The target is the minor capsid protein from Clostridia.

Target sequence: MIIKVGIHFNTKQLHAKSAVLKQQAQEFVGNELLRKCDPYVPFDTGMLRDSGISHSKPEEGYLLWKTPYAAVQWYAGVSRGLRGKKWALRAWADHGKLILKNARILAKG

Starting minibinder sequence: MSSPRSEKLVELADKMEDELFKEYGDLVDPEAIADVMATQIMEWLQGIESLEDIDVDELVKENIAELAAKIEAIIKAKQ

Predicted starting complex, target first:
């Protein structure tokens, strides 16, 4: 039984004027990606979505979902509308450009 | 419904996963493969390229060795 899916992301192509601004922009990206995942995460009782909120460390570039079937849903989850497998990748594909555009503004101060 | 950009990304991820599971499926937990693959794909997409012009098979071929090296480093770290 595989009970988690953890994903690291980085913003190494995001250029900032200072380390503080870089950290603020990274935290913005992580929080925004987590929020944008909501419509894409498989939903039965909300346990999978809620686990992402409670376990993730977006300020450290780490998103983590923990449920008894998190990995099965990631690799083999059946689509229902926007919800289905590989939800963080699909959210990033759809929203990542705008998230990064806004993060770049933050990074420039 | 899923966007064409999202569907192409899933196709890419599925193909990379197939290669990585074939080689490393008995050596690492599936969480490690998901992390390495998703991290690489997210890094790739940071502000650069349109997915509509990308040949998925070519991209897998060009990048699978880098992903494999990251997984091998995880295996070493656990030994």
């Amino acid at each position: 039984m595989i009970i988690k899916v953890g994903i690291h992301f980085n913003t190494k192509q995001l250029h900032a004027k200072s380390a503080v601004l870089k950290q603020q922009a990274q935290e913005f990206v992580g929080n925004e990606l987590l929020r944008k995942c909501d419509p894409y995460v498989p939903f039965d009782t909300g346990m999978l979505r809620d686990s992402g909120i409670s376990h993730s460390k977006p300020e450290e570039g780490y998103l983590l979902w923990k449920t008894p079937y998190a990995a099965v849903q990631w690799y083999a989850g059946v689509s229902r509308g926007l919800r289905g497998k590989k939800w963080a990748l699909r959210a990033w594909a759809d929203h990542g450009k705008l998230i990064l555009k806004n993060a770049r503004i933050l990074a420039k101060g | 419904m899923s966007s064409p950009r999202s569907e192409k990304l899933v196709e890419l991820a599925d193909k990379m996963e197939d290669e990585l599971f074939k080689e490393y499926g008995d050596l690492v937990d599936p969480e490690a493969i998901a992390d390495v693959m998703a991290t690489q794909i997210m890094e790739w997409l940071q502000g650069i390229e349109s997915l509509e012009d990308i040949d998925v098979d070519e991209l897998v071929k060009e990048n699978i060795a880098e992903l494999a090296a990251k997984i091998e480093a995880i295996i070493k770290a656990k030994q």

All structures and binding outcomes here are computed predictions, not measurements.

## Round 1: A34M

What does A34M, in the binder's second helix, do to the starting design?

Result: Predicted affinity decreases, so the start remains the working design. Alanine rests against target W74 and Y75, with a backbone hydrogen bond to Y75. Methionine reaches target A71 but loses Y75, as does binder P30, suggesting that the longer side chain displaces this end of the helix.

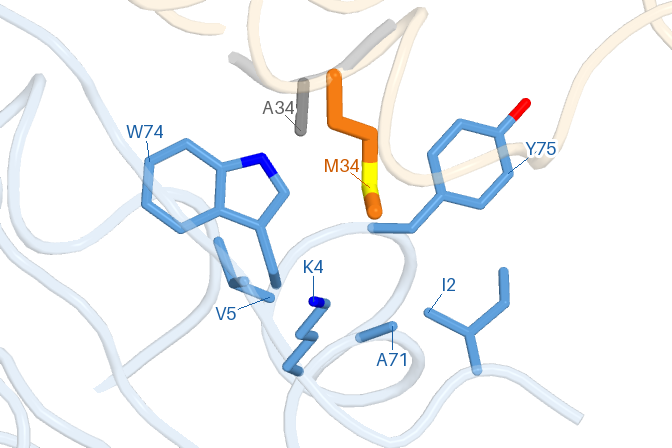
A34M, old side chain gray and new orange, with target A71, W74 and Y75 in blue. Here and below, any dashes link polar atoms that lie close in one sampled model; a bond that most other predictions lack is treated as absent in the text.

## Round 2: S6N and L9F

How do S6N and L9F fare in the first helix?

Result: Predicted affinity decreases sharply, and both are dropped. Binder S6 and L9 lie against target R90 and A93, respectively, but the variant cannot be placed reliably. Larger side chains may crowd this patch.

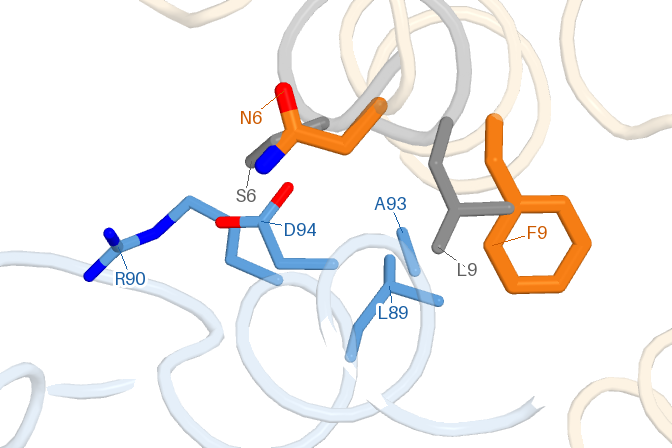
S6N and L9F near target L89, R90, A93 and D94.

## Round 3: M1L and E43V

What follows from M1L at the binder's N-terminus and E43V in its second helix?

Result: The pair is predicted to be very harmful and is discarded. Binder M1 only grazes target L82, whereas E43 forms a salt bridge with target K12. No dependable complex emerges. Losing that charge is a plausible cause, though neither replacement is tested alone.

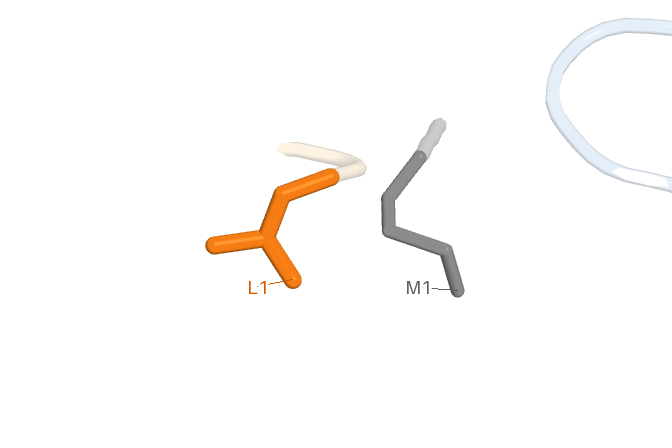
M1L overlaid on the earlier pose, with no target residue close enough to draw.

## Round 4: M37V

What happens with M37V in the second helix?

Result: Predicted affinity increases, and V37 joins the working design. Methionine brushes target W74 and K86, while valine makes no lasting target contact. Elsewhere, binder E31 gains a salt bridge with target K4. The benefit seems indirect, perhaps because a shorter side chain lets the helix settle.

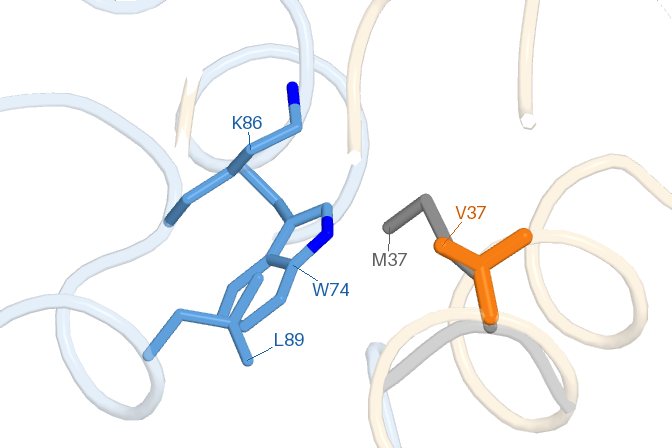
M37V beside target W74, K86 and L89.

## Round 5: D14Y and T39N

How does the design respond to D14Y in the first helix and T39N in the second?

Result: Predicted affinity falls steeply, and neither is kept. Binder D14 forms salt bridges with target K85 and K86, and T39 hydrogen-bonds to the backbone of target H8. The variant's placement is uncertain. Tyrosine removes the charge and asparagine alters the bonding geometry, so either could be responsible.

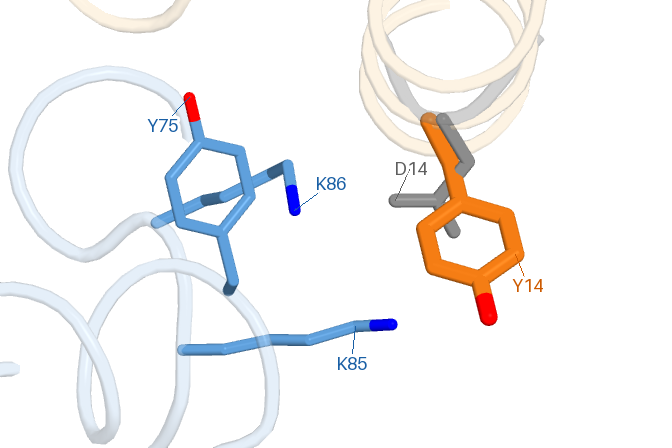
D14Y overlaid on the earlier pose, near target Y75, K85 and K86.

## Round 6: M1P and D35E

What is the effect of M1P at the N-terminus with D35E in the second helix?

Result: The pair is predicted to be helpful, and both carry forward. Proline only skims target G81 and L82. Binder position 35 gives up target G6 and H8, hydrogen bonds included, to lie against K4, while binder E31 now meets target M1, I2 and A71. This rearrangement may explain the gain, but neither replacement can be credited alone.

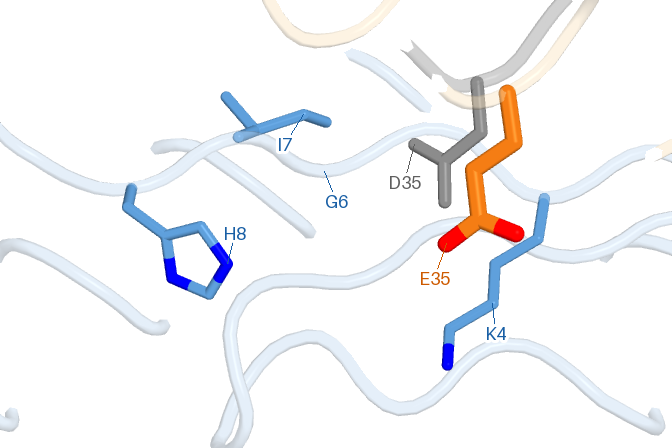
D35E with target K4, G6, I7 and H8.

## Round 7: S6Y and L9R

What do S6Y and L9R do in the first helix?

Result: A large decrease in predicted affinity rules them out. The original serine and leucine touch target R90 and A93, and the variant finds no reliable placement. Bulk may again be the problem, and the new arginine could also repel target R90.

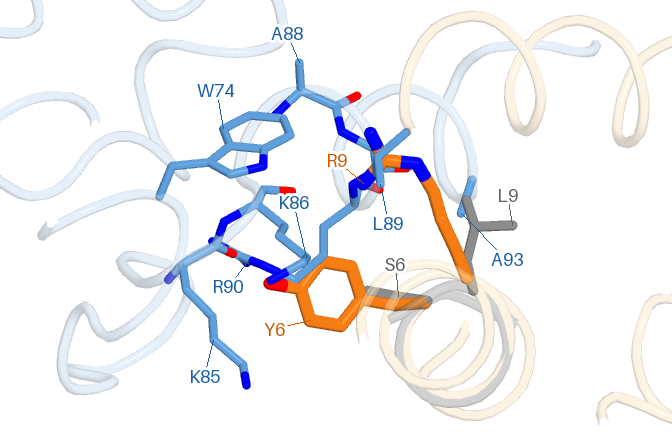
S6Y and L9R overlaid on the earlier pose, near target L89, R90 and A93.

## Round 8: D14L and M42G

How does D14L in the first helix fare alongside M42G in the second?

Result: Both are dropped, as predicted affinity decreases greatly. Leucine cannot reproduce D14's salt bridges to target K85 and K86. Glycine removes the side chain that nestles among target V5, L33, A88, L89 and W92, and may loosen the helix. With no trustworthy model of the complex, either cause is plausible.

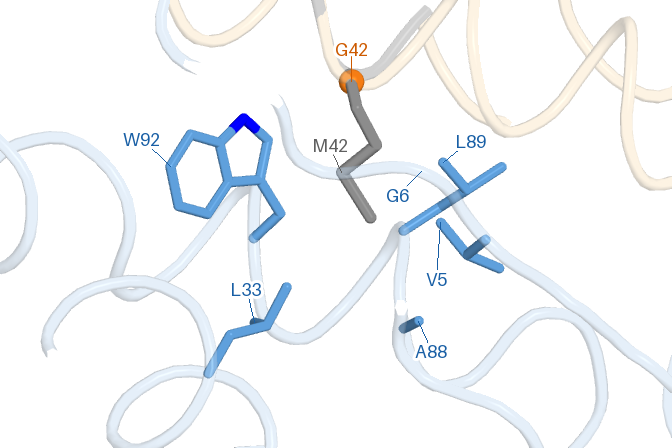
M42G overlaid on the earlier pose, among target V5, L33, L89 and W92.

## Round 9: A13L and E31D

What comes of A13L in the first helix and E31D in the second?

Result: The combination is predicted to be very harmful and is set aside. Leucine keeps alanine's contact with target K86 and adds L89. The shorter aspartate leaves target M1, I2 and A71 for K4, while binder E35 moves to target G6 and H8. Lost reach or crowding by leucine may shift the binder.

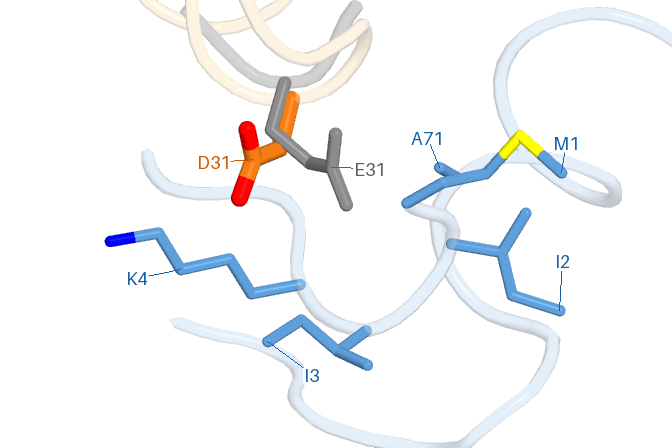
E31D near target M1, I2, K4 and A71.

## Round 10: A13R and F21Y

What happens when the first helix takes A13R and F21Y?

Result: Predicted affinity drops heavily, leaving the working design unchanged. Binder A13 adjoins target K86, and F21 rests on target Y75. The variant has no convincing bound arrangement. Arginine may bring unwelcome bulk and charge beside the lysine, though tyrosine's hydroxyl could also contribute.

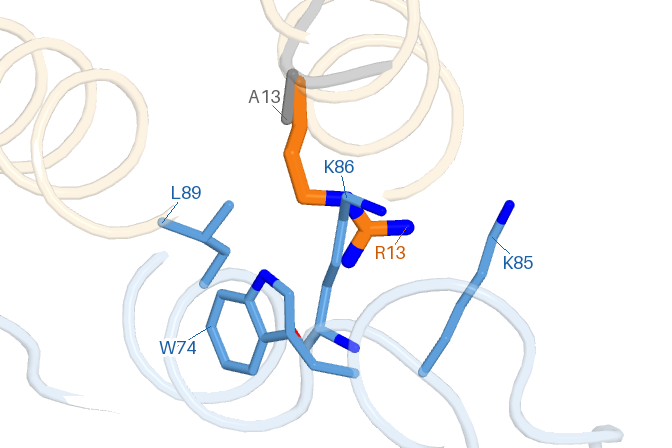
A13R overlaid on the earlier pose, near target W74, K85, K86 and L89.

## Round 11: I41A and E49K

What do I41A in the second helix and E49K in the following loop do?

Result: They are predicted to be harmless but are not adopted. Alanine still touches target L89. Lysine forfeits the salt bridge to target K97, though its backbone hydrogen-bonds to that residue. New contacts elsewhere, with target W92 and A93, may compensate.

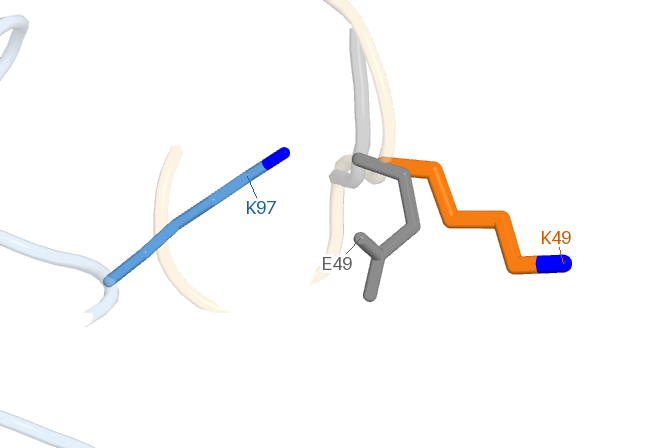
E49K beside target K97.

## Round 12: S6A and L9V

How does the first helix respond to S6A and L9V?

Result: Predicted affinity increases, and both enter the working design. Alanine retains the contact with target R90, and valine touches target L89 as well as A93. Binder A38 also reaches L89, and M42 gains a backbone hydrogen bond to target W92. Together with rounds 2 and 7, this suggests that a smaller pair allows a closer fit.

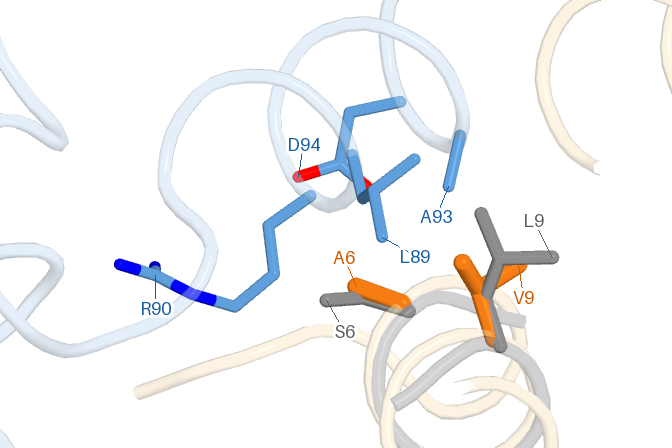
S6A and L9V near target L89, R90, A93 and D94.

## Round 13: E35W

What does E35W do in the second helix?

Result: Predicted affinity holds about level, so E35 stays. Tryptophan keeps glutamate's contact with target K4 and extends over V5 and G6. The added contacts bring no clear gain, suggesting a tolerant position.

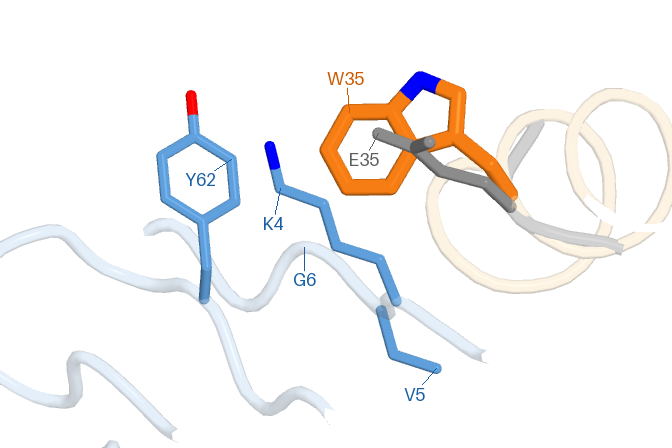
E35W with target K4, V5, G6 and Y62.

## Round 14: I41V and M42V

How do the second-helix neighbors I41V and M42V fare?

Result: The pair is predicted to be harmless and is not carried forward. Binder V41 still meets target L89. V42 loses target V5, L33 and L89 but retains I7 and W92, including the backbone hydrogen bond, which may be enough.

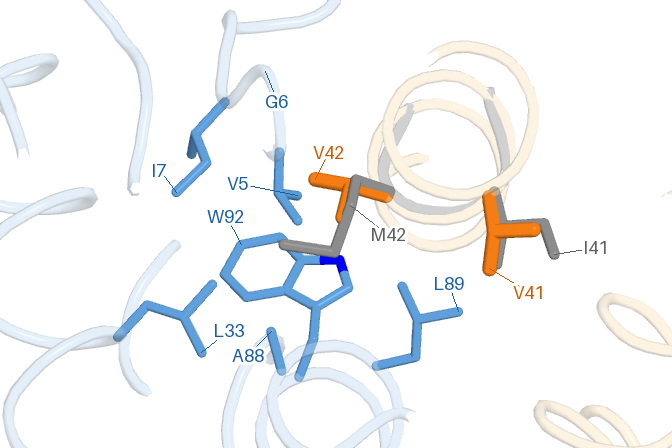
I41V and M42V among target I7, L33, L89 and W92.

## Round 15: V10Q and I41Y

What follows from V10Q in the first helix with I41Y in the second?

Result: Predicted affinity decreases sharply, and both are rejected. Glutamine trades valine's contacts with target K86 and R90 for K85, while tyrosine stays against target L89. Lost nonpolar packing or an oversized ring could be responsible; the contacts do not settle which.

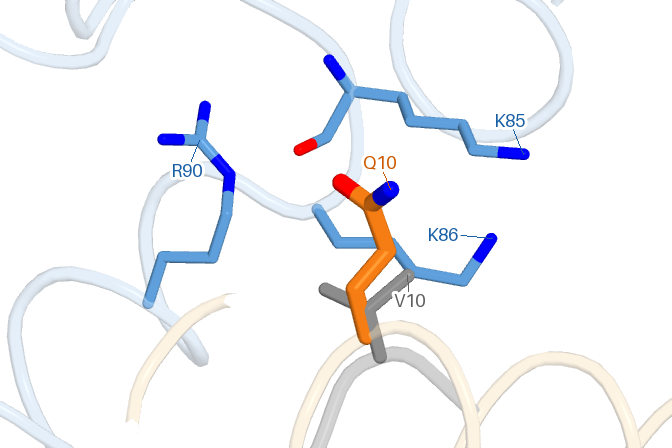
V10Q near target K85, K86 and R90.

## Round 16: E17K

What is the effect of the charge reversal E17K in the first helix?

Result: There is little change in predicted affinity, and E17 remains. Lysine preserves the contact with target Y75 but loses the salt bridge to target K86. That bridge appears dispensable, perhaps because binder D14 also pairs with K86.

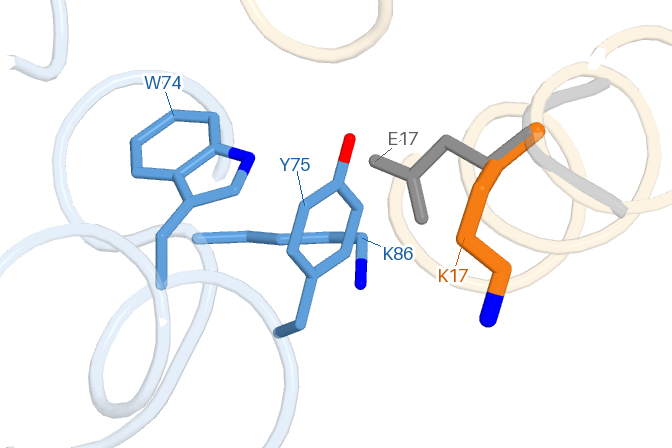
E17K with target W74, Y75 and K86.

## Round 17: R5A and F21P

What do R5A and F21P do in the first helix?

Result: They are predicted to be harmless, and the working design stands. Alanine loses arginine's hydrogen bond to the backbone of target A93 but also removes a positive charge near target K97. Proline gives up phenylalanine's contact with target Y75. Reduced repulsion may offset these losses, though the contacts do not explain why the helix tolerates proline.

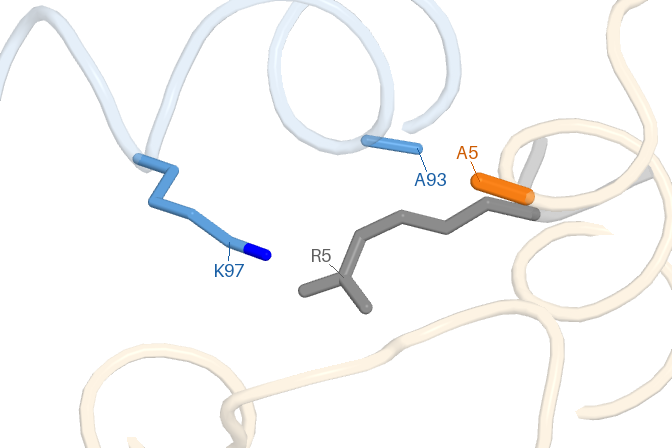
R5A near target A93 and K97.

## What the predictions favor

The best design carries M1P, S6A, L9V, D35E and M37V, with a confidently modelled interface and much higher predicted affinity than the start.

Final sequence: PSSPRAEKVVELADKMEDELFKEYGDLVDPEAIAEVVATQIMEWLQGIESLEDIDVDELVKENIAELAAKIEAIIKAKQ

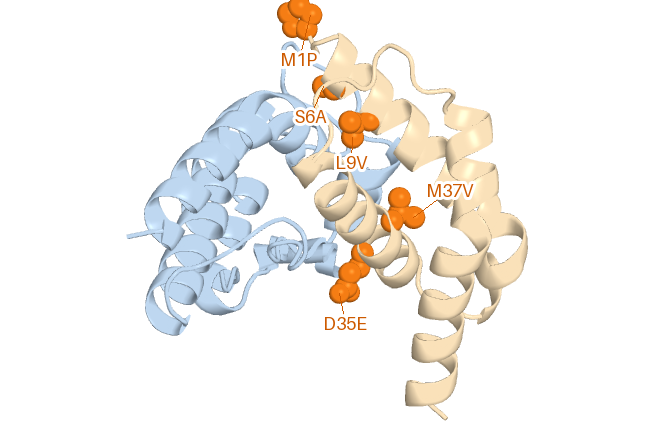
The final complex, target pale blue and binder pale orange, with side chains that differ from the start as orange spheres.

On the binder's first helix, the predictions favor compact nonpolar residues, A6, V9, V10 and A13, against target K86, L89, R90 and A93. They also favor keeping acidic D14 beside target K85 and K86. Bulkier replacements at these positions are best avoided, although all were tested in pairs.

On the second helix, they favor a small A34 against target Y75, valine over methionine at 37, and probably glutamate's reach at 31 toward the target's N-terminus. Binder A38, I41, M42 and L45 cover the hydrophobic patch around target L89 and W92. Alanine or valine appears acceptable at 41, as does valine at 42. Tyrosine at 41, glycine at 42, asparagine at 39 and valine at 43 each belong to a pair predicted to be very harmful. Binder positions 5, 17, 21, 35 and 49 appear more forgiving.